Nanobody design against an Actinomycetes GP-PDE domain-containing protein

The target is a GP-PDE domain-containing protein from Actinomycetes, possibly a single domain of it: MEIESFDWRTLPMVRQAEPSIPLVALWNEATWTPGSVWLAGINPAVVGDPIVGAKIVGADIVSPDYEVVDEAFVNRAHALGLKVIPATVNDAETMRAQIAAGADGIVTDYPTLLRRMLAELAMPLPPAYHRWSNPQ

The starting binder is a nanobody, numbered sequentially along its chain rather than by an antibody scheme: EVQLVESGGGLVQPGGSLRLSCTTSTSISRFNYMGWYRQAPGKQRELVASIFGDGTTLYADSMKGRFTISRDNARNTVFLEMNNLTTEDTAVYYCNAIRLSGPYRAENYWGQGTQVTVSS

Predicted complex (target, then binder):
């Protein structure tokens, strides 16, 4: 079981209450902005990198839109001990690109497609994830 | 009240080295993040290096290989060792610390800064 949130204030609460539950930080361009009430007081103008912000608030995993995830992004997250699970990836070509970039899992509406592709690549199955909410 | 005091700045020639210190008024184990930032005249403040509560470090790309961040928990001090300095490293260097206070908010603390001047 894991807890995912766009509202980063919930992440320290869960960490304090249930230290072993994996925490997933979510963001998008609407929530990652100076003055945002979503970020538990983290200031993007100071911190700069949402991966750094996610680590500060205690996340174990980051799950951004797949369009911002490349090998450099994955390398930065892994350097801080965070896993990367891009969302939402619904086609095989994009899944292959995200796996090649080093993603630790993939959020998809088509988990059967992902399982088939990983079997063709002879790779371990990553966890399947679904978003609960997406602030607009 | 949390206070951060930087020291160790000064004048140095190009190619030289300096070691900056940031001493905290409370245990540094209470901080989730400590970072060194710098601001040159006419420029925006920029990240130099960070150290997280678990000891993980992060460097801005332009600083890799020249700067080292470290901490001494017993002395409540975070260090920035700067080597092979150039005139472009001339700036005021600031210590930042972030603590999660309760479940709902990051508290940001800043020192008043220490001047580093690289000039021949």
């Amino acid at each position: 079981m894991e807890i995912e949130s766009f509202d980063w204030r919930t992440l320290p609460m869960v960490r304090q209450a249930e230290p072993s539950i994996p925490l997933v930080a979510l963001w998008n361009e609407a929530t990652w902005t100076p003055g945002s009430v979503w970020l538990a007081g983290i200031n993007p103008a100071v911190v700069g990198d949402p991966i750094v912000g996610a680590k500060i608030v205690g996340a174990d995993i980051v799950s951004p839109d797949y369009e911002v995830v490349d090998e450099a992004f994955v390398n930065r997250a892994h350097a801080l001990g965070l896993k990367v699970i891009p969302a939402t990836v619904n086609d095989a070509e994009t899944m292959r690109a995200q796996i090649a970039a080093g993603a630790d899992g993939i959020v998809t509406d088509y988990p059967t497609l992902l399982r088939r592709m990983l079997a063709e690549l002879a790779m371990p199955l990553p966890p399947a994830y679904h978003r609960w909410s997406n602030p607009q | 009240e949390v206070q951060l005091v930087e020291s160790g700045g000064g004048l140095v020639q190009p190619g030289g080295s300096l070691r900056l210190s940031c001493t905290t008024s409370t245990s540094i184990s209470r901080f989730n993040y400590m970072g060194w930032y710098r601001q040159a005249p006419g420029k925006q403040r920029e990240l130099v290096a960070s150290i997280f509560g678990d000891g993980t470090t992060l460097y801005a790309d332009s600083m890799k290989g020249r700067f080292t961040i470290s901490r001494d928990n017993a002395r409540n001090t975070v260090f920035l060792e700067m080597n092979n300095l150039t005139t472009e490293d001339t700036a005021v260097y600031y210590c930042n610390a972030i603590r999660l206070s309760g479940p709902y908010r990051a508290e940001n603390y800043w020192g008043q800064g220490t001047q580093v001047t690289v000039s021949s």

All structures and binding effects described here are predicted by computation, and none is measured in the laboratory.

The first trial pairs F52Y in CDR2 with Y104R in CDR3, and is expected to reduce affinity sharply relative to the starting baseline. In that baseline, the binder's Phe52 lies against target Val52, Lys55, Ile56 and Leu80, while its Tyr104 rests on target Arg9 and Met13. The variant has no reliable docking position. A hydroxyl in a mostly greasy patch could be costly, as could a positive charge beside Arg9.

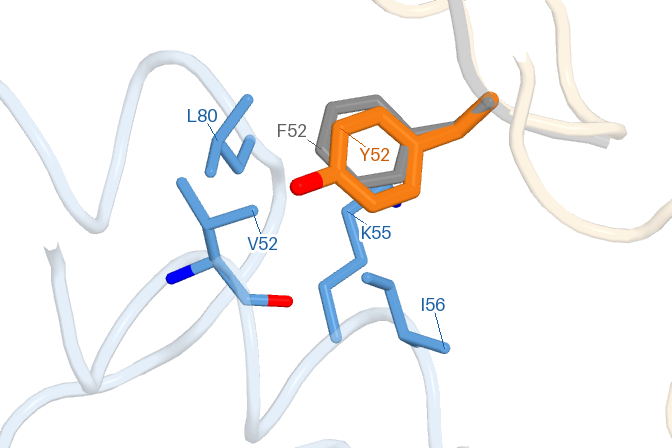
F52Y near target Val52, Lys55, Ile56 and Leu80, with the variant laid onto the baseline pose (old side chain gray, new orange, target blue). Each close-up shows one of several predicted models, with close polar atoms joined by dashes; the text goes by what most predictions agree on, which may be fewer bonds.

Trial 2 makes F52W and L100W, and a large reduction in affinity is expected. The binder's Leu100, in CDR3, normally touches target Pro12 and Val57. With tryptophan both there and in place of Phe52, the complex cannot be modelled with confidence. Either pocket may lack room for the larger ring system.

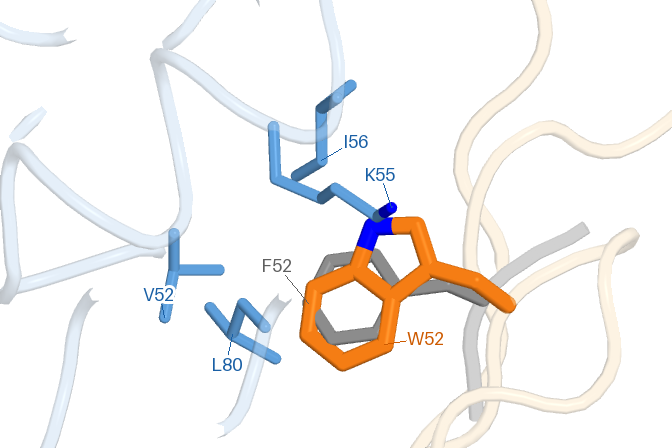
F52W beside target Val52, Lys55, Ile56 and Leu80.

T56W in CDR2 and R105Y in CDR3, the edits of trial 3, are expected to reduce affinity. The binder's Thr56 contacts target Lys55 and Leu80, and tryptophan extends this to Ala79 and Gly81. Tyr105 only grazes target Ala40, as the arginine does. Elsewhere, binder Leu100 picks up target Ile56, but Tyr104 loses target Met13 and framework Trp110 loses target Val46. Wider local contact may come at the price of a poorer overall fit.

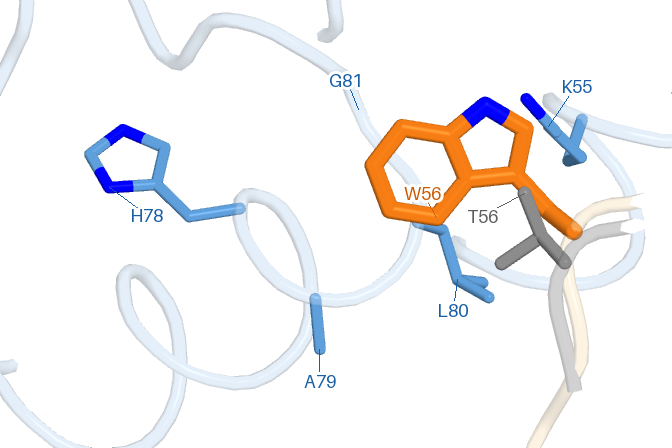
T56W with target Lys55, His78, Ala79, Leu80 and Gly81.

Trial 4 combines F52G with R105K and is expected to reduce affinity greatly. No dependable bound arrangement emerges. Lysine keeps the charge of a binder residue that hardly meets the target, whereas glycine removes the whole Phe52 ring from its hydrophobic patch. That makes F52G the likelier cause, although it is not tested alone.

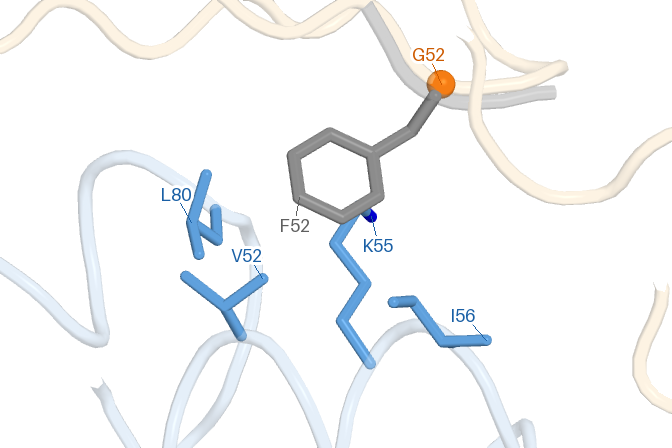
F52G near target Val52, Lys55, Ile56 and Leu80, with the variant laid onto the baseline pose.

In trial 5, N32Y in CDR1 and P103I in CDR3 are expected to reduce affinity. Binder position 32 stays at the fringe of target Ile56 with either side chain. The binder's Pro103 leans on target Met13, but isoleucine finds no lasting partner, even as neighbouring Tyr104 gains target Pro12. The lost contact or a change in loop shape could be responsible.

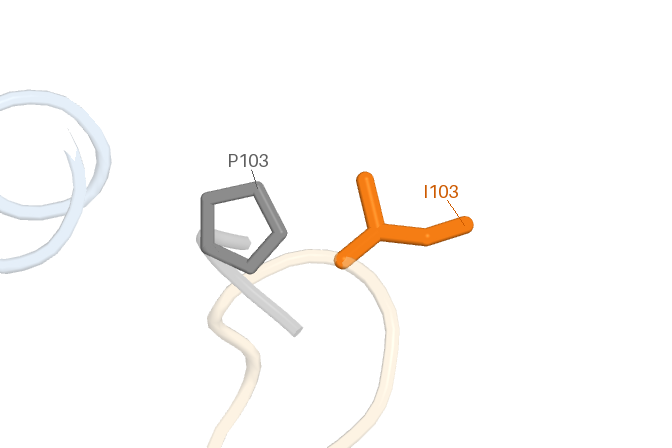
P103I, with the old binder laid onto the new pose and no target residue near enough to draw.

A steep reduction in affinity is expected from trial 6, which makes Y33R, L58I and I98L. The binder's Tyr33, in CDR1, covers target Val52 and Ile56, and arginine retains only Ile56. Ile58 in CDR2 and Leu98 in CDR3 keep their predecessors' contacts with target Leu80 and Ile56, respectively. Binder Leu100 gains target Ile56, while Thr56 loses target Lys55. Replacing an aromatic ring with a charge over hydrocarbon side chains is the most plausible problem.

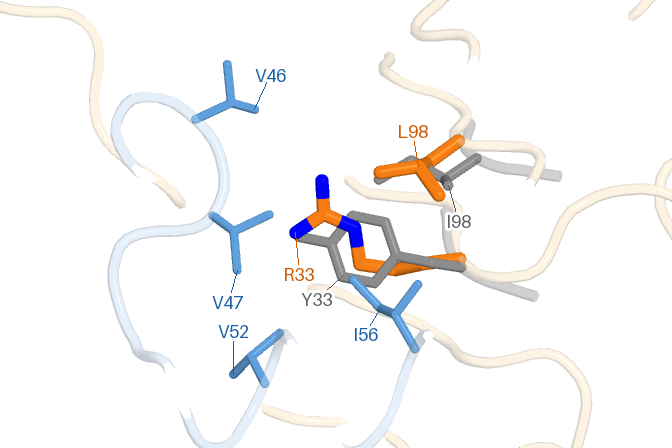
Y33R and I98L with target Val46, Val47, Val52 and Ile56.

Trial 7 joins T56W to L58M, and the pair is expected to reduce affinity. The binder's Trp56 again spreads onto target Ala79 and Gly81, and Met58 adds target Val52 to the Leu80 contact that leucine makes. Binder Tyr104 loses target Met13, as in trial 3. The repetition suggests that a bulky residue at binder position 56 disturbs the fit of CDR3.

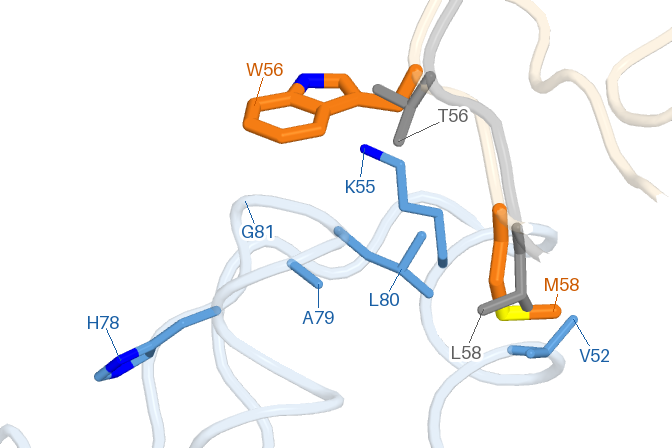
T56W and L58M with target Val52, Lys55, His78, Ala79, Leu80 and Gly81.

With T57E, Y104F and A106L, trial 8 is expected to reduce affinity. The binder's Ala106, in CDR3, sits against target Gly41 and Ile42 and forms a backbone-to-backbone hydrogen bond with Ala40. Leucine touches the same loop without that bond. Binder Phe104 preserves the tyrosine's contacts, while Glu57 in CDR2 gives up a faint one with target Leu80.

Further away, binder Tyr33 loses target Val52, Thr56 loses target Lys55, and framework Tyr37 loses its hydrogen bond to the backbone of target Val46. The larger side chain at 106 may be levering the surfaces apart.

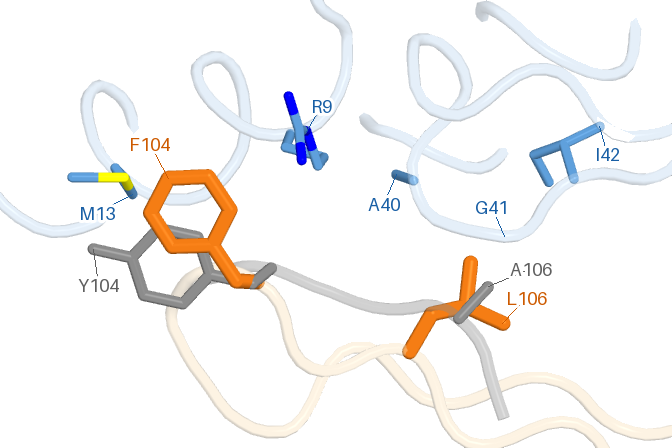
A106L and Y104F with target Arg9, Met13, Ala40, Gly41 and Ile42.

Trial 9 brings together D54T, T57V and Y104N, with reduced affinity expected. The binder's Asp54, in CDR2, forms a salt bridge with target Lys55. Neutral threonine only brushes that lysine, and binder Thr56 slips off it too. Binder Asn104 keeps target Arg9 but loses Met13, and Val57 remains marginal beside target Ala79 and Leu80. The missing charge pair and the missing ring could both contribute.

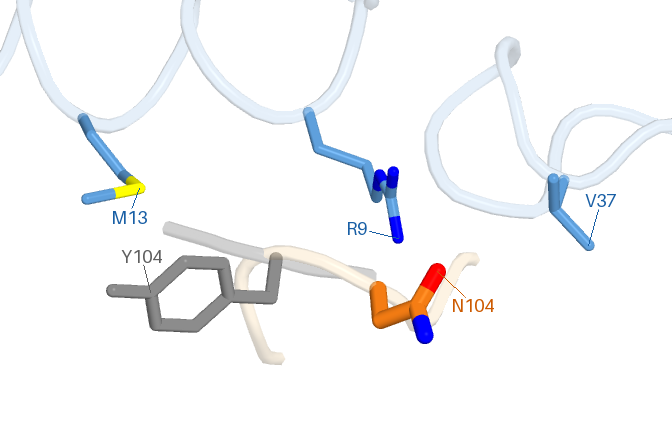
Y104N with target Arg9, Met13 and Val37.

The edits in trial 10, D54Y and T57N, are expected to reduce affinity severely. The variant cannot be placed on the target with any certainty, so its contacts are unknown. Since the binder's Thr57 scarcely reaches target Leu80, suspicion falls on the bulky, uncharged tyrosine, which cannot replace the salt bridge to target Lys55.

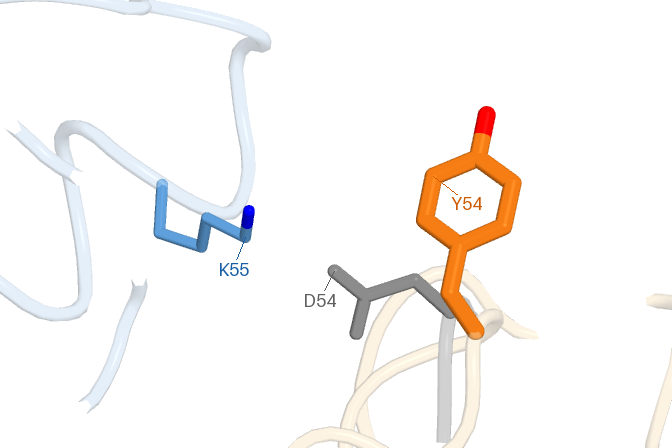
D54Y beside target Lys55.

Reduced affinity is expected in trial 11, from Y33F and L100N. The binder's Phe33 covers target Val52 and Ile56 just as tyrosine does. Asn100, however, only skims target Pro12, Ile56 and Val57, and binder Thr56 comes away from target Lys55 and Leu80. A polar amide is probably a poor substitute for leucine on this nonpolar surface.

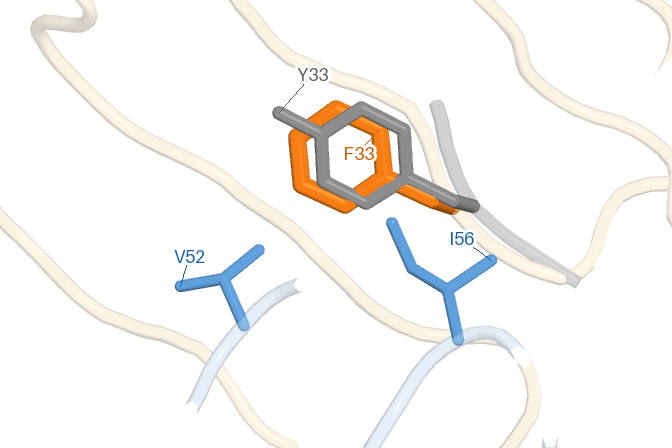
Y33F with target Val52 and Ile56.

Trial 12 makes N32Q and N108E, which together are expected to enhance affinity. The binder's Gln32 is as peripheral to target Ile56 as the asparagine is. In CDR3, Asn108 just reaches target Gly41, whereas glutamate settles against target Val46. No new salt bridge appears, so the benefit may come from the longer side chain's methylene groups meeting the valine. Both edits enter the baseline.

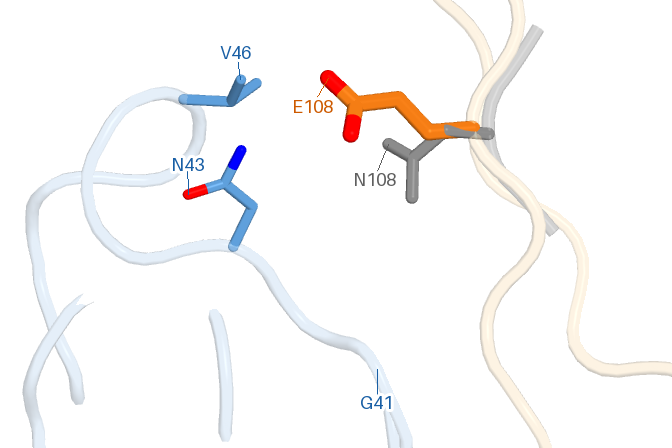
N108E with target Gly41, Asn43 and Val46.

Trial 13 applies F52Q and T56E to this new baseline and is expected to reduce affinity markedly. The binder's Phe52 and Thr56 both contact target Lys55 and Leu80, and their replacements yield no trustworthy complex. Glutamate might in principle pair with the lysine, but the surrounding patch appears to need nonpolar cover more than additional polar groups.

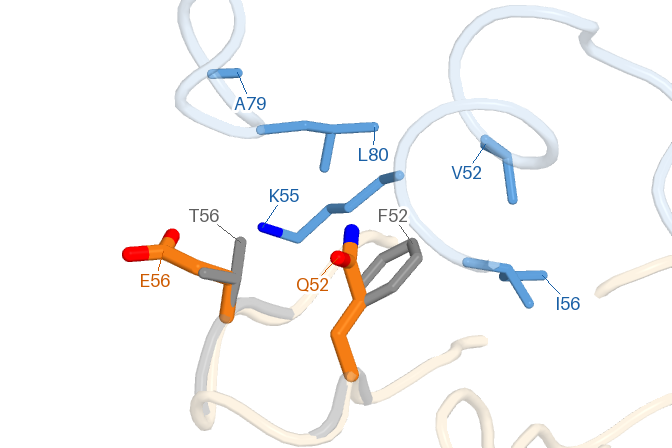
F52Q and T56E near target Val52, Lys55, Ile56, Ala79 and Leu80, with the variant laid onto the baseline pose.

F52L and L100P, in trial 14, are expected to reduce affinity by a wide margin. The binder's Leu52 makes only glancing contact with target Val52, Lys55 and Leu80, and none with Ile56. Binder Pro100 trades target Pro12 and Val57 for Ile56. Binder Leu58 gains target Val52, but Ala106 loses target Ile42. Hydrophobicity alone seems insufficient at these sites, and proline may also distort CDR3.

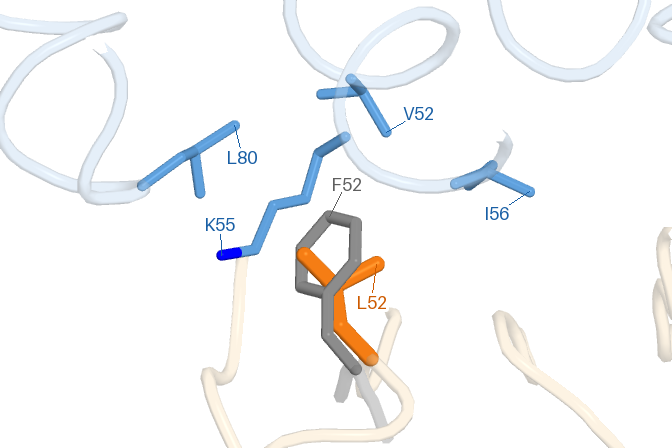
F52L with target Val52, Lys55, Ile56 and Leu80.

For trial 15, the edits are T56I and R105L, and they are expected to enhance affinity. The binder's new Ile56 keeps the threonine's contacts with target Lys55 and Leu80. It is similarly branched but nonpolar, which should suit the leucine and the hydrocarbon stem of the lysine without tryptophan's bulk. Binder Leu105 fits against target Ala40, which arginine only grazes. Either edit could supply the gain, and both are carried forward.

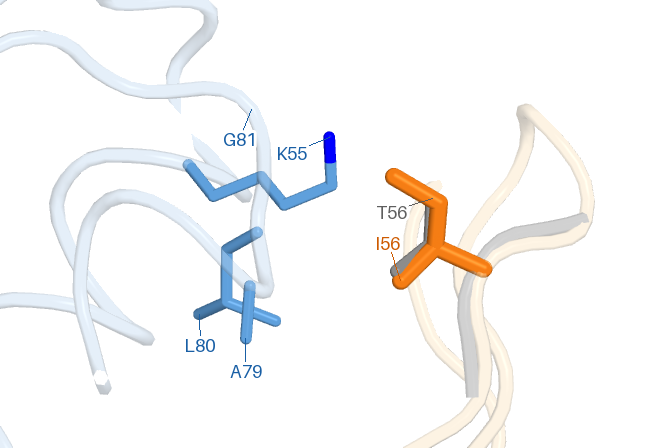
T56I with target Lys55, Ala79, Leu80 and Gly81.

Trial 16 adds S29L in CDR1, P103N and Y104F, with enhanced affinity expected. Binder position 29 has no stable target contact before or after. Pro103 has none in the current baseline either, but Asn103 forms a hydrogen bond to target Arg9 through its backbone. The ring at binder position 104 shifts from target Arg9 and Met13 to Pro12, Met13 and Gln16 on the same helix.

Binder Leu105 also gains target Arg9, and Gln32 closes on target Ile56 as Phe52 loses it. Y104F also appears in trial 8 with the opposite outcome, so the benefit may depend on this reshaping of the CDR3 tip. All three edits join the baseline.

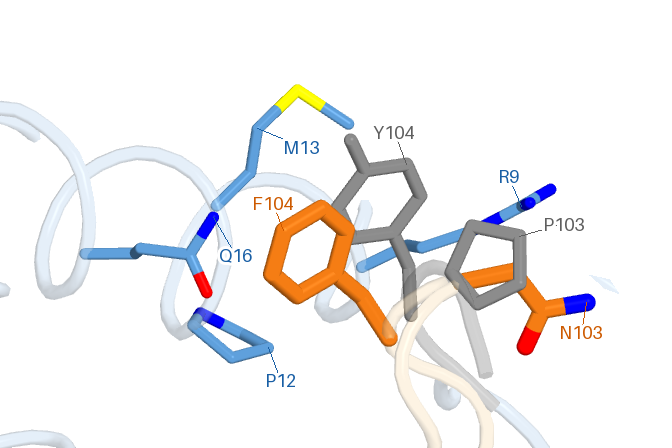
Y104F and P103N with target Arg9, Pro12, Met13 and Gln16.

Trial 17 pairs F52L with L100D and is expected to reduce affinity. The binder's Leu52 keeps target Lys55 but lets go of Val52 and Leu80, which binder Leu58 now touches. Binder Asp100 loses target Val57 and hardly reaches Pro12. Leucine seems unable to span the ring's site, while aspartate brings a charge to a nonpolar one.

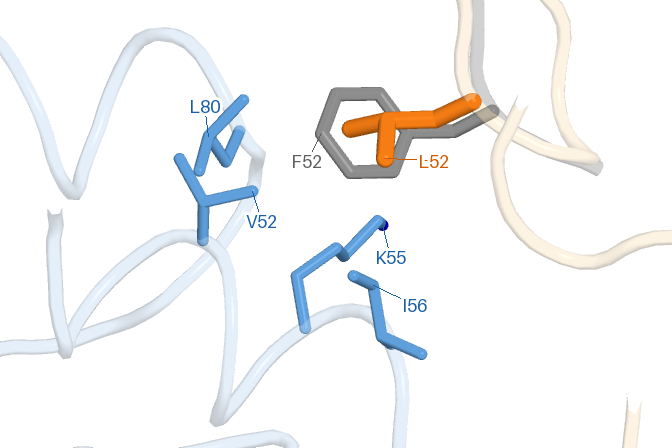
F52L beside target Val52, Lys55, Ile56 and Leu80.

In trial 18, F52I, N96A and F104L are expected to reduce affinity. The binder's Ile52 holds target Val52 and Lys55 but loses Leu80, and Leu104 keeps only target Met13. Ala96 in CDR3 drops a slight contact with target Val46. The binder's Asp54 salt bridge and Asn103 hydrogen bond also disappear, suggesting that the aromatic rings help position their polar neighbours.

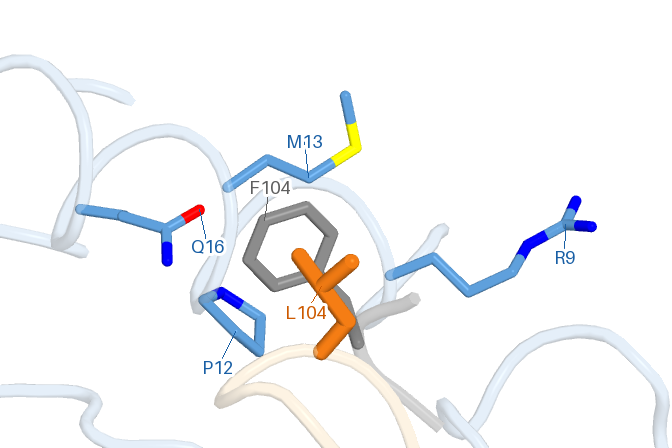
F104L with target Arg9, Pro12, Met13 and Gln16.

The best design is the baseline from trial 16, carrying S29L, N32Q, T56I, P103N, Y104F, R105L and N108E. Its interface is modelled with confidence, and it is expected to enhance affinity greatly over the start.

Its sequence is: EVQLVESGGGLVQPGGSLRLSCTTSTSILRFQYMGWYRQAPGKQRELVASIFGDGITLYADSMKGRFTISRDNARNTVFLEMNNLTTEDTAVYYCNAIRLSGNFLAEEYWGQGTQVTVSS

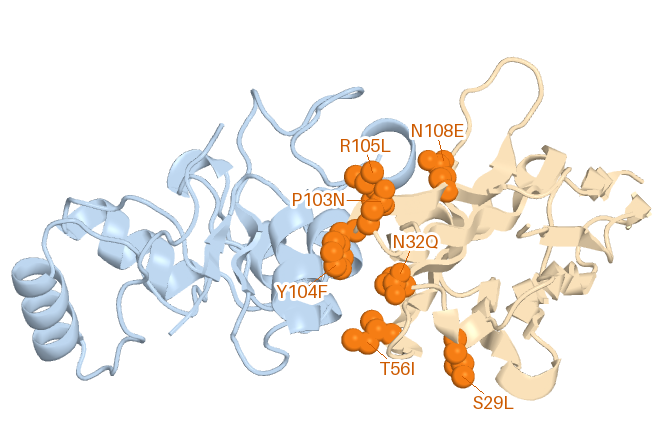
The final complex, with the target pale blue, the binder pale orange and side chains that differ from the start as orange spheres.

The predictions favor close-fitting nonpolar cover over target Val52, Lys55, Ile56 and Leu80. On the binder, that means Phe52, an aromatic ring at 33, isoleucine at 56 and Ile98, with Asp54 supplying the salt bridge. Every variant that replaces Phe52 or Leu100 is expected to reduce affinity, though edits always come in groups, so individual preferences remain inferences.

In CDR3, the predictions favor Leu100 against target Pro12 and Val57, Phe104 along the helix bearing Met13, and Asn103 and Leu105 beside target Arg9. A small residue at binder position 106 appears to preserve the backbone bond to target Ala40, while binder Tyr37, Glu108 and Trp110 gather around target Val46. The changes to avoid are polar or charged side chains at binder positions 52 and 100, tryptophan at 56, arginine at 33, extra bulk at 106, and loss of the negative charge at 54 or the ring at 104.